A nanobody against an addiction module antitoxin

The surface we are looking at belongs to an addiction module antitoxin from Pseudomonadota. The nanobody covers a group of helices and the loops beside them, including a stretch near the target's N-terminus. Aromatic and small nonpolar side chains lie here alongside charged ones, most of them acidic.

Here is the target: MKKLESVPYDSADYLNTEEDVMAYLEACLEENDPEFFIYALGVVARSKGMTEISQRTGLGRESLYKSFGEGKHPRFETVYKVINALGLEFRLQPQAKGGIG

And here is the starting nanobody: QVQLVETGGGLVQPGGSLRLSCTASGFTFSKYFMNWVRQAPGKGLEWLSLIFNNGSYTSYADSVKGRFTISRDNAKNTLYLQMNSLQPDDTAVYFCARQPRRRLEFSIGDFDHWGQGTQVTVSS

Computed backbone of the complex, before any changes:
């Protein structure tokens, strides 16, 4: 019996607009999990093209692949650079207080 | 006991429309990305559409883009697929499938829970 190869599903293939990217990242942020968010940033970086992100951040392509993925822990400085390279910026907002009445 | 139950399949003429529903129970539906998948007779699984947990993002396979619309109502624990302009090659069993949390890169067969499917037949 021959084993069938799995066909990979990759969200990067479907992130075609800035609106798609923002909706994707916002949904991933709802998990409140930094490792998962790092993984999601890797997906988004691939959708934009690792060569372009590499140029904008000054980081090597191989370094980007190694730094972003499932279970990776890049330095915050690296995350900050990638966020900016994607045309985004950090802003801090107070958390909603729905559970504290 | 995670359960996903599809309804709304049936026989329809070419050019017609159907709306499928998938009712979820046994888990926090609003926390999960959800997918529609179909299997035509004698064919493998074909991924059709994805919707995020909050409904803010949807995506579609090229074969159905523009004709099918995925949506959800988290208050009713229900996932929907509106199918328009149906053609004979849309004939298949349609499944709703729960995407594993924390998985963004995986094979279609790795969805961790599936409904039993609903038959859609498009024929004259």
């Amino acid at each position: 019996m021959k084993k069938l190869e799995s066909v990979p599903y990759d969200s990067a293939d479907y992130l075609n607009t800035e609106e798609d990217v923002m909706a994707y990242l916002e949904a991933c942020l709802e998990e409140n999990d930094p490792e998962f968010f790092i993984y999601a940033l890797g997906v988004v970086a691939r959708s934009k093209g690792m060569t372009e992100i590499s140029q904008r951040t000054g980081l090597g392509r191989e370094s980007l692949y190694k730094s972003f993925g499932e279970g990776k822990h890049p330095r915050f400085e690296t995350v900050y650079k990638v966020i900016n390279a994607l045309g985004l910026e950090f802003r801090l907002q107070p958390q909603a207080k729905g559970g504290i009445g | 006991q995670v359960q996903l139950v599809e309804t709304g399949g049936g026989l329809v003429q070419p050019g017609g429309s159907l709306r499928l529903s998938c009712t979820a129970s046994g888990f926090t539906f609003s926390k999960y990305f959800m997918n529609w998948v179909r299997q035509a007779p004698g064919k493998g699984l074909e991924w059709l559409s994805l919707i995020f947990n909050n409904g803010s993002y949807t995506s579609y396979a090229d074969s159905v883009k523009g004709r099918f619309t995925i949506s959800r109502d988290n208050a009713k624990n229900t996932l929907y697929l509106q199918m328009n302009s149906l053609q004979p090659d849309d004939t298949a069993v349609y499944f709703c499938a729960r995407q594993p949390r924390r998985r963004l890169e995986f094979s279609i067969g790795d969805f961790d829970h599936w409904g039993q499917g609903t038959q859609v037949t498009v024929s004259s």

We number residues sequentially along each chain, with no antibody numbering scheme. Every structure and every change in binding comes from computational prediction, not from the bench. We follow a ranked series of variants, each made from the current lead and compared with it.

We begin in CDR2. Under Tyr57→Phe, the predicted affinity of the binder hardly moves. The tyrosine rests against the target's Leu15, Asp20 and Ala23, while the phenylalanine meets its Tyr14 and Asp20. The binder's Arg102 also gains a salt bridge to target Glu31. The hydroxyl seems dispensable, and the starting design remains the current lead.

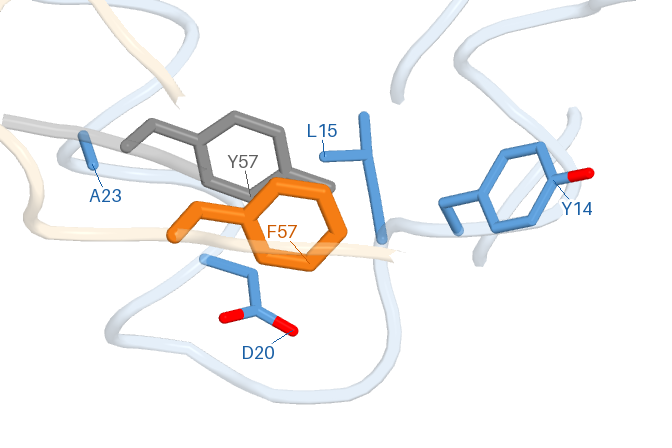
Tyr57→Phe, with the old side chain in gray, the new one in orange, and target Tyr14, Leu15, Asp20 and Ala23 in blue. These views use one predicted model apiece and draw its polar contacts as dashes; some don't hold up in repeat predictions, and the text doesn't count them.

In CDR3, the Arg102→Asn variant's computed affinity for the target is about maintained. Arginine touches target Phe36 and forms a salt bridge with target Asp33, and asparagine keeps only the Phe36 contact. In this design, at least, that charge pair appears to add little. The arginine stays.

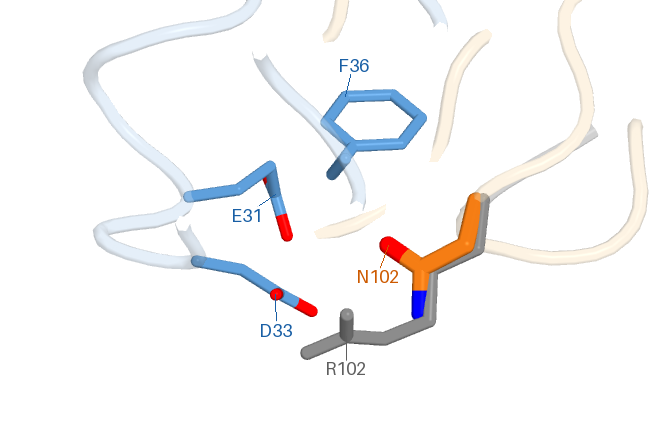
Arg102→Asn beside target Glu31, Asp33 and Phe36.

Asn53→Ala, in CDR2, is predicted to make the nanobody a tighter binder than the current lead. The asparagine only grazes target Ala27 and Glu31, and the alanine only grazes Glu31. Meanwhile the binder's Glu105 loses its hydrogen bonds and packing with target Tyr39. These contacts don't explain the gain. We carry Ala53 forward.

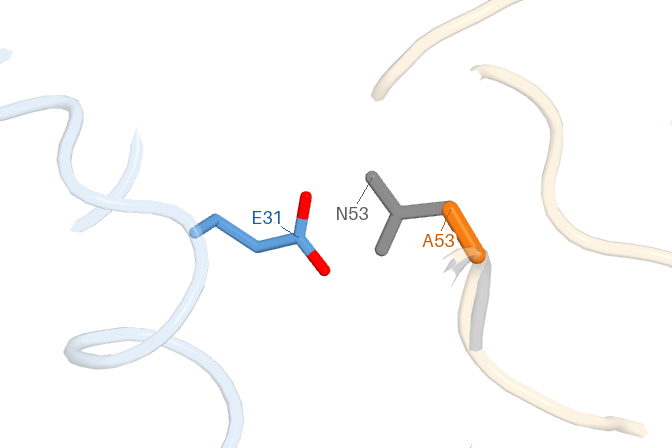
Asn53→Ala near target Glu31, with the old binder laid onto the new pose.

Modelled affinity following Tyr57→Leu turns out lower. In the current lead, this CDR2 tyrosine lies across the target's Ala23, Tyr24 and Ala27, whereas leucine reaches only Tyr24. The binder's Leu104 also loses a backbone hydrogen bond to target Tyr39. Given that phenylalanine is tolerated, a broad, flat ring may cover this patch better than a branched chain does.

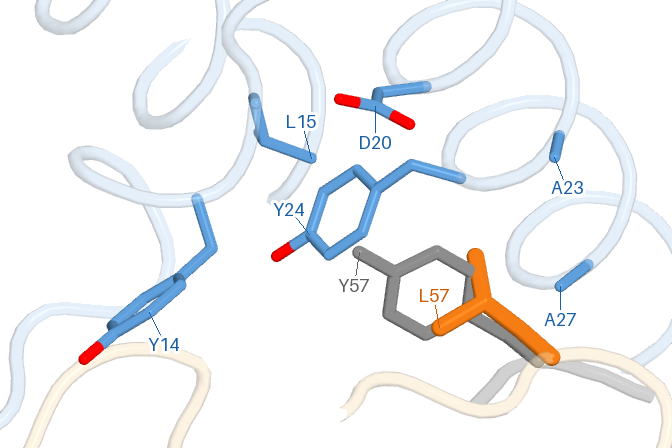
Tyr57→Leu among target residues including Ala23, Tyr24 and Ala27.

Phe52→Leu, also in CDR2, leaves the nanobody about an equally good binder in the prediction. Leucine keeps the ring's contacts with target Tyr24 and Ala27 but misses Cys28. Around it, the binder's Asn54 meets target Ala27, and its Ser56 and Glu105 gain hydrogen bonds to the target's Ala23 backbone and Tyr39, respectively. Binder Leu104 loses backbone hydrogen bonds to target Ser11 and Tyr39. These shifts may roughly cancel, and we keep phenylalanine.

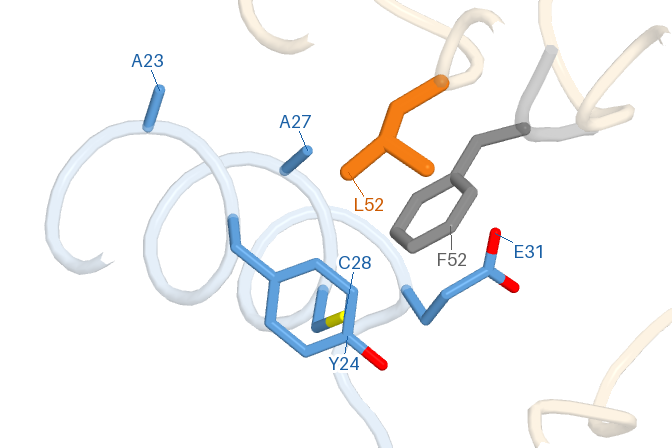
Phe52→Leu with target residues including Tyr24, Ala27 and Cys28.

Under Arg102→Tyr, the predicted affinity moves downward. The current lead's arginine pairs with target Glu31 and leans on target Phe36. The variant cannot be placed reliably on the target, so we have no new contacts to read. Since neutral asparagine is tolerated in the starting design, the ring's rigid bulk may matter more than the lost charge.

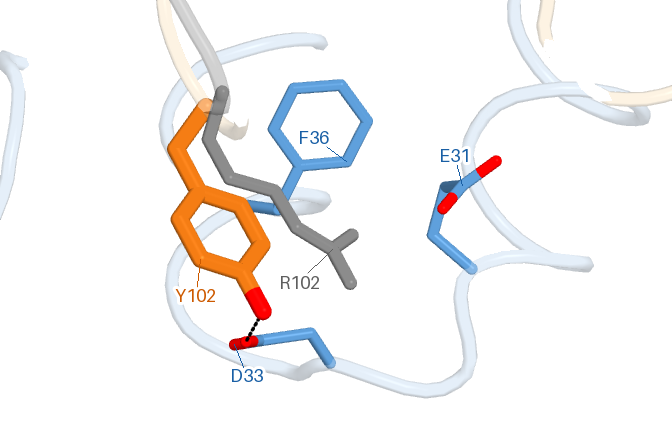
Arg102→Tyr with target Glu31, Asp33 and Phe36.

Further along CDR3, the Ser107→Trp variant's expected affinity holds about steady. Serine makes a hydrogen bond to target Ser6 and touches target Pro8. Tryptophan gives up that bond and spreads over the target's Ser6, Val7 and Pro8. It looks like an even trade of a polar contact for wider packing, and the edit is not kept.

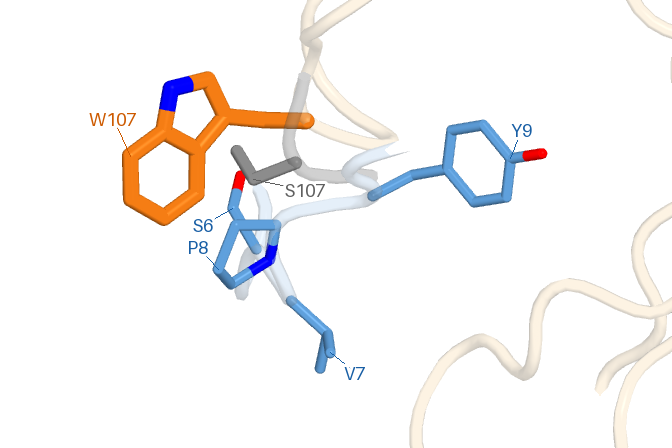
Ser107→Trp along target Ser6, Val7, Pro8 and Tyr9.

Glu105→Arg likely makes the nanobody a looser binder than the current lead, by the prediction. This CDR3 position sits between two opposite charges on the target. Glutamate forms a salt bridge with Arg46 while lying close to the like charge of Asp10. Arginine reverses the arrangement, pairing with Asp10 and facing Arg46. Either way there is attraction and repulsion, but the pairing with Arg46 appears to be the more valuable.

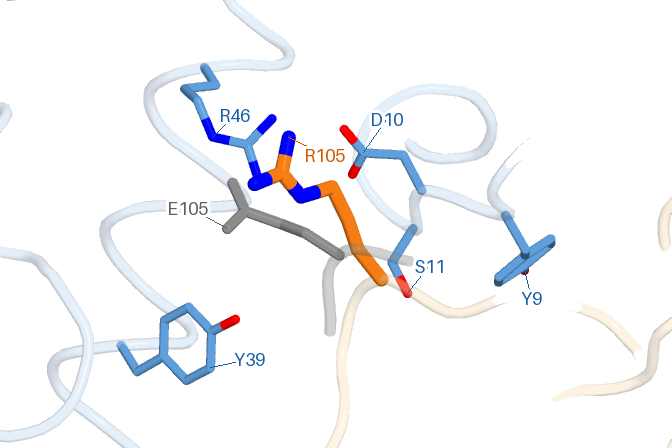
Glu105→Arg with target residues including Asp10, Tyr39 and Arg46.

Back in CDR2, computed affinity following Tyr57→Arg comes out lower. The tyrosine covers target Ala23, Tyr24 and Ala27, and the arginine variant has no dependable pose to set beside it. A flexible, charged chain is plausibly a poor substitute for a ring on this largely nonpolar patch.

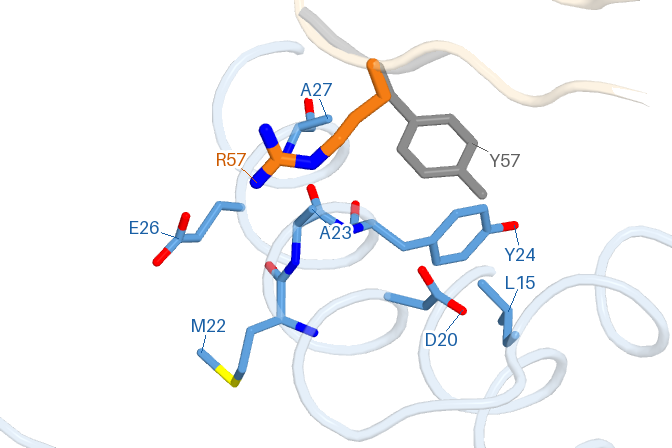
Tyr57→Arg laid onto the earlier design's pose, near target residues including Ala23, Tyr24 and Ala27.

Tyr57→Phe, now tried with Ala53 in place, leaves a binder predicted to be about as good as the current lead. The ring's contacts shift from target Ala23, Tyr24 and Ala27 to target Leu15 and Tyr24. Tyrosine stays, but the variants here together suggest that the aromatic ring is what counts.

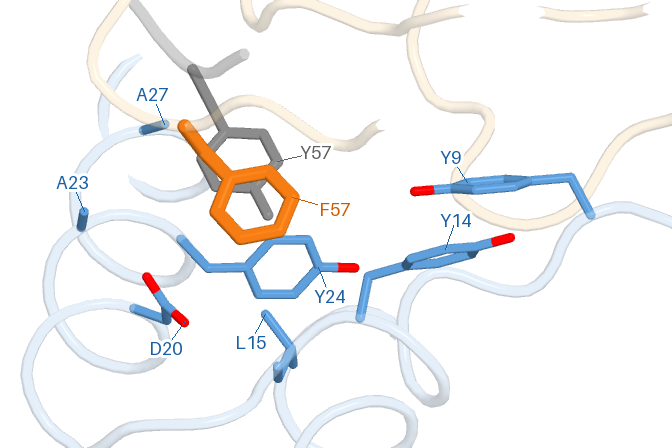
Tyr57→Phe among target residues including Leu15, Ala23, Tyr24 and Ala27.

Under Ile108→Phe, in CDR3, the modelled affinity stays about where it is. Either side chain merely brushes target Val7, so the larger one seems to have little to grip. A new contact between the binder's Phe33 and target Glu31 brings no evident benefit, and isoleucine remains.

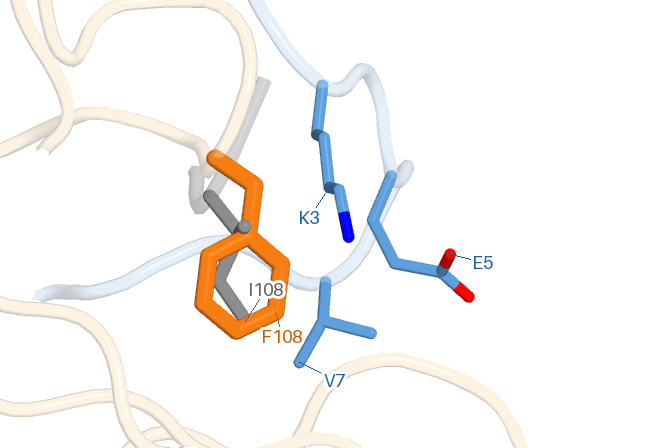
Ile108→Phe near target Lys3, Glu5 and Val7.

The Ser56→Asn variant's predicted affinity is essentially maintained. Both CDR2 residues sit against target Ala27, and asparagine adds a hydrogen bond to target Glu30. A bond like this may do little more than replace the ones both partners make with water. We keep serine.

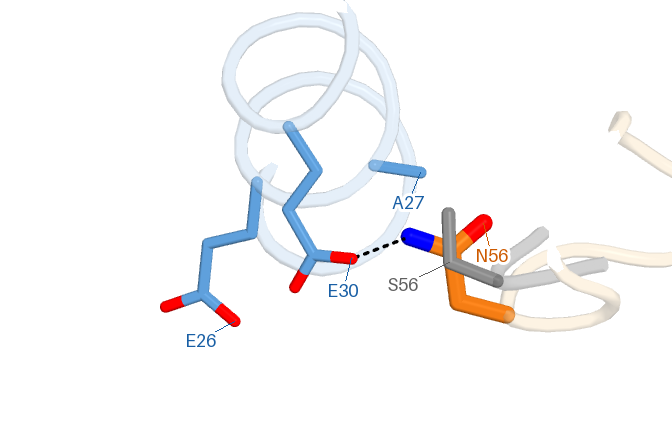
Ser56→Asn beside target Glu26, Ala27 and Glu30.

Glu105→Pro is expected to make the nanobody a far looser binder than the current lead. The glutamate lies against target Arg46 and pairs with its charge, while the variant yields no trustworthy arrangement of the complex. Proline removes the charge and the backbone NH and restricts the backbone's angles, so it may disturb the shape of CDR3 as well as the salt bridge.

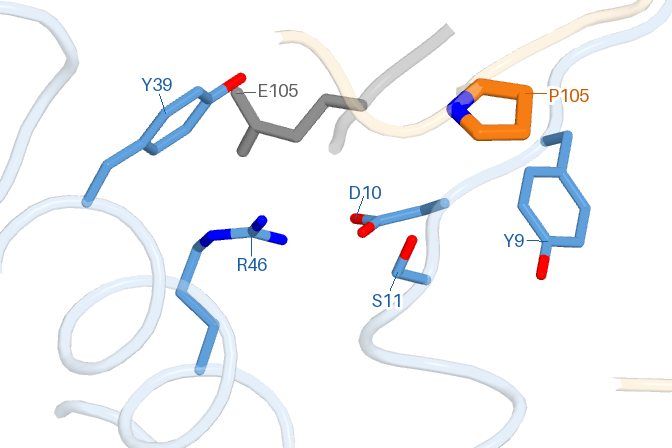
Glu105→Pro laid onto the earlier design's pose, near target residues including Asp10, Tyr39 and Arg46.

Computed affinity following Gly109→Leu turns out about unchanged. This CDR3 glycine scarcely reaches target Ser6, and leucine finds no consistent partner on the target. The position seems peripheral, and the current lead stands.

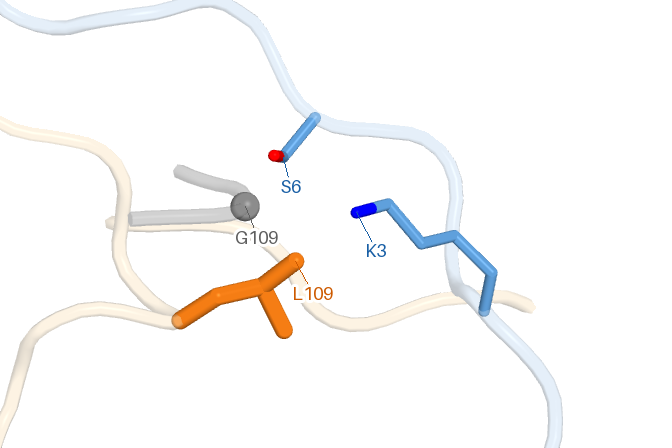
Gly109→Leu with target Lys3 and Ser6.

Phe52→Tyr leaves the nanobody a much weaker binder in the prediction. The phenylalanine nestles against target Tyr24, Ala27 and Cys28, and the tyrosine variant cannot be positioned with confidence. Leucine is tolerated here, yet adding a hydroxyl to the ring is costly. We can infer a snug, nonpolar site with no room or no bonding partner for that group.

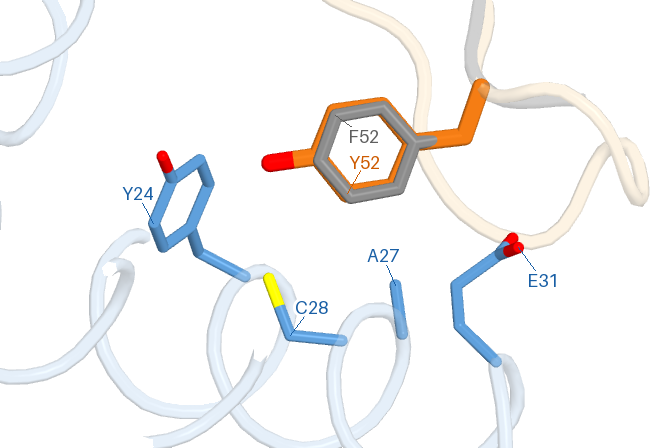
Phe52→Tyr laid onto the earlier design's pose, with target Tyr24, Ala27, Cys28 and Glu31.

Under Asn54→Ser, in CDR2, the predicted affinity moves sharply upward. Asparagine only skims target Ala27, Glu30 and Glu31, whereas serine makes hydrogen bonds to Glu31 through both its backbone and its side chain. Its neighbors join in: the binder's Ala53 backbone bonds to the same glutamate, its Phe52 presses against it, and its Ser56 bonds to the backbone of target Ala27. Binder Trp47 loses contact with target Tyr14, as does Phe52 with Ala27. The shorter side chain probably lets the loop settle around the carboxylate. Ser54 joins Ala53 in the current lead.

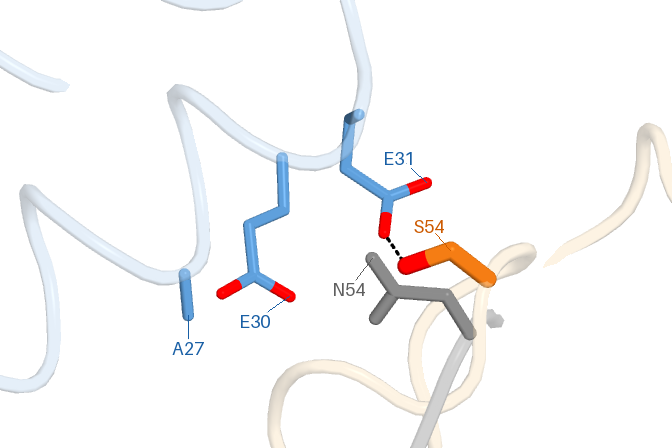
Asn54→Ser beside target Ala27, Glu30 and Glu31.

The Phe106→Gly variant's modelled affinity decreases steeply. This CDR3 phenylalanine holds target Tyr9 by packing and by a hydrogen bond between their backbones. The variant's placement is too uncertain to interpret. Glycine could in principle keep the backbone bond, so the likely costs are the missing ring and a floppier loop.

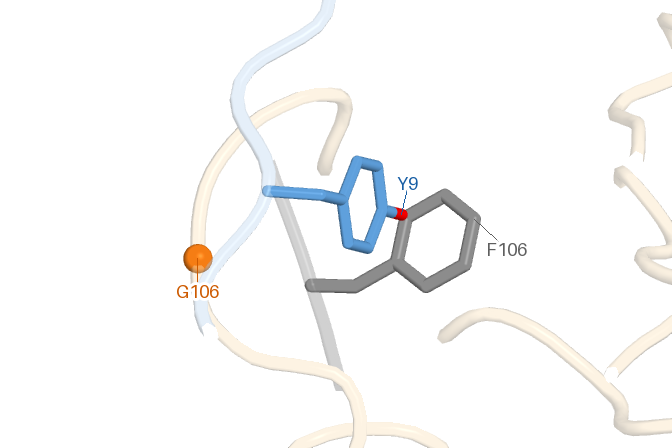
Phe106→Gly with target Tyr9.

Ser59→Pro, in CDR2, is predicted to make a tighter binder than the current lead. Serine touches target Tyr9 and forms a hydrogen bond to it. Proline gives up the bond but fits against both Tyr9 and Tyr14 of the target. Its nonpolar ring probably suits these aromatic neighbors, and its rigidity may help too. We carry Pro59 forward.

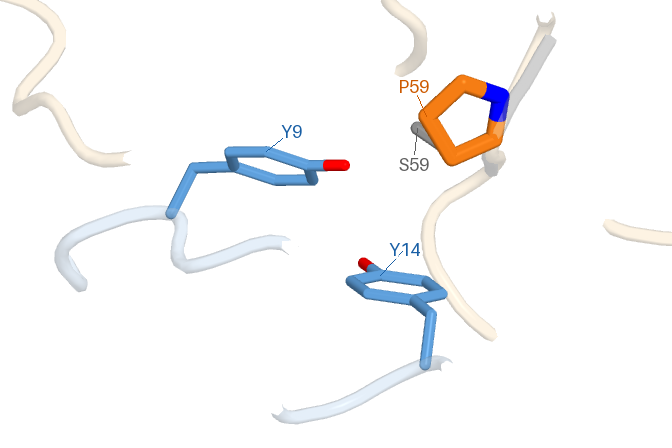
Ser59→Pro beside target Tyr9 and Tyr14.

Expected affinity following Arg102→Val turns out far lower. In the current lead, the arginine forms salt bridges with target Glu31 and Asp33 and rests on target Phe36. Valine keeps only the Phe36 contact, and binder Ser56 loses a hydrogen bond to Glu31. Remember that asparagine also keeps only Phe36, at no clear cost to the starting design. The charge may matter more now that CDR2 engages Glu31, or valine's branched shape may strain CDR3, and these trials cannot separate the two. Arginine stays.

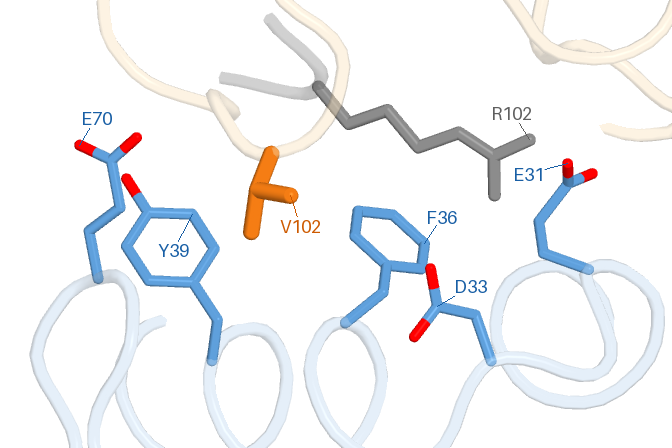
Arg102→Val among target residues including Glu31, Asp33 and Phe36.

The best design of the series therefore carries Asn53→Ala, Asn54→Ser and Ser59→Pro, all in CDR2. Its predicted binding is far better than that of the start, and its interface is modelled with confidence.

Here is its sequence: QVQLVETGGGLVQPGGSLRLSCTASGFTFSKYFMNWVRQAPGKGLEWLSLIFASGSYTPYADSVKGRFTISRDNAKNTLYLQMNSLQPDDTAVYFCARQPRRRLEFSIGDFDHWGQGTQVTVSS

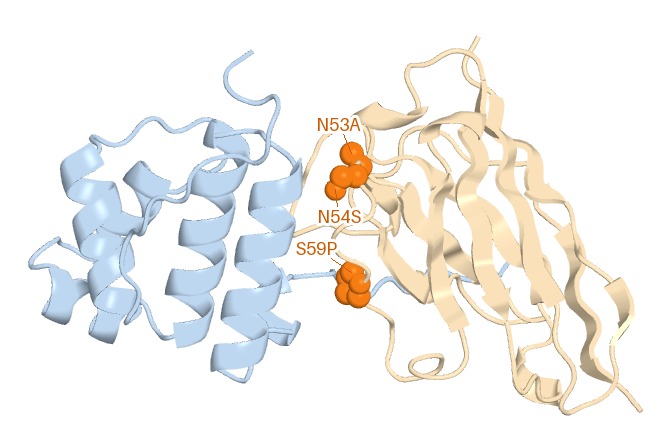
The whole final complex, with the target in pale blue, the binder in pale orange, and the side chains that differ from the start as orange spheres.

So what does this target want from a binder? In CDR2, the predictions favor small residues around the target's Glu31, with the binder's Ala53 offering a backbone hydrogen bond and its Ser54 and Ser56 offering hydroxyls. Next to them, they favor a nonpolar phenylalanine or leucine at 52, an aromatic ring at 57 against target Tyr24, and proline at 59 against target Tyr9 and Tyr14, which the framework's Trp47 also touches.

In CDR3, they favor arginine at 102 for the target's Glu31, Asp33 and Phe36, glutamate at 105 for its Arg46, and phenylalanine at 106 for its Tyr9. The binder's Leu104 sits among target Tyr24, Phe36, Tyr39, Ala40 and Val43 and looks like a nonpolar anchor, although no trial tests it.

The larger side chains tried at binder positions 56, 107, 108 and 109 bring no predicted gain. And the predictions advise against tyrosine at 52, leucine or arginine at 57, tyrosine or valine at 102, arginine or proline at 105, and glycine at 106.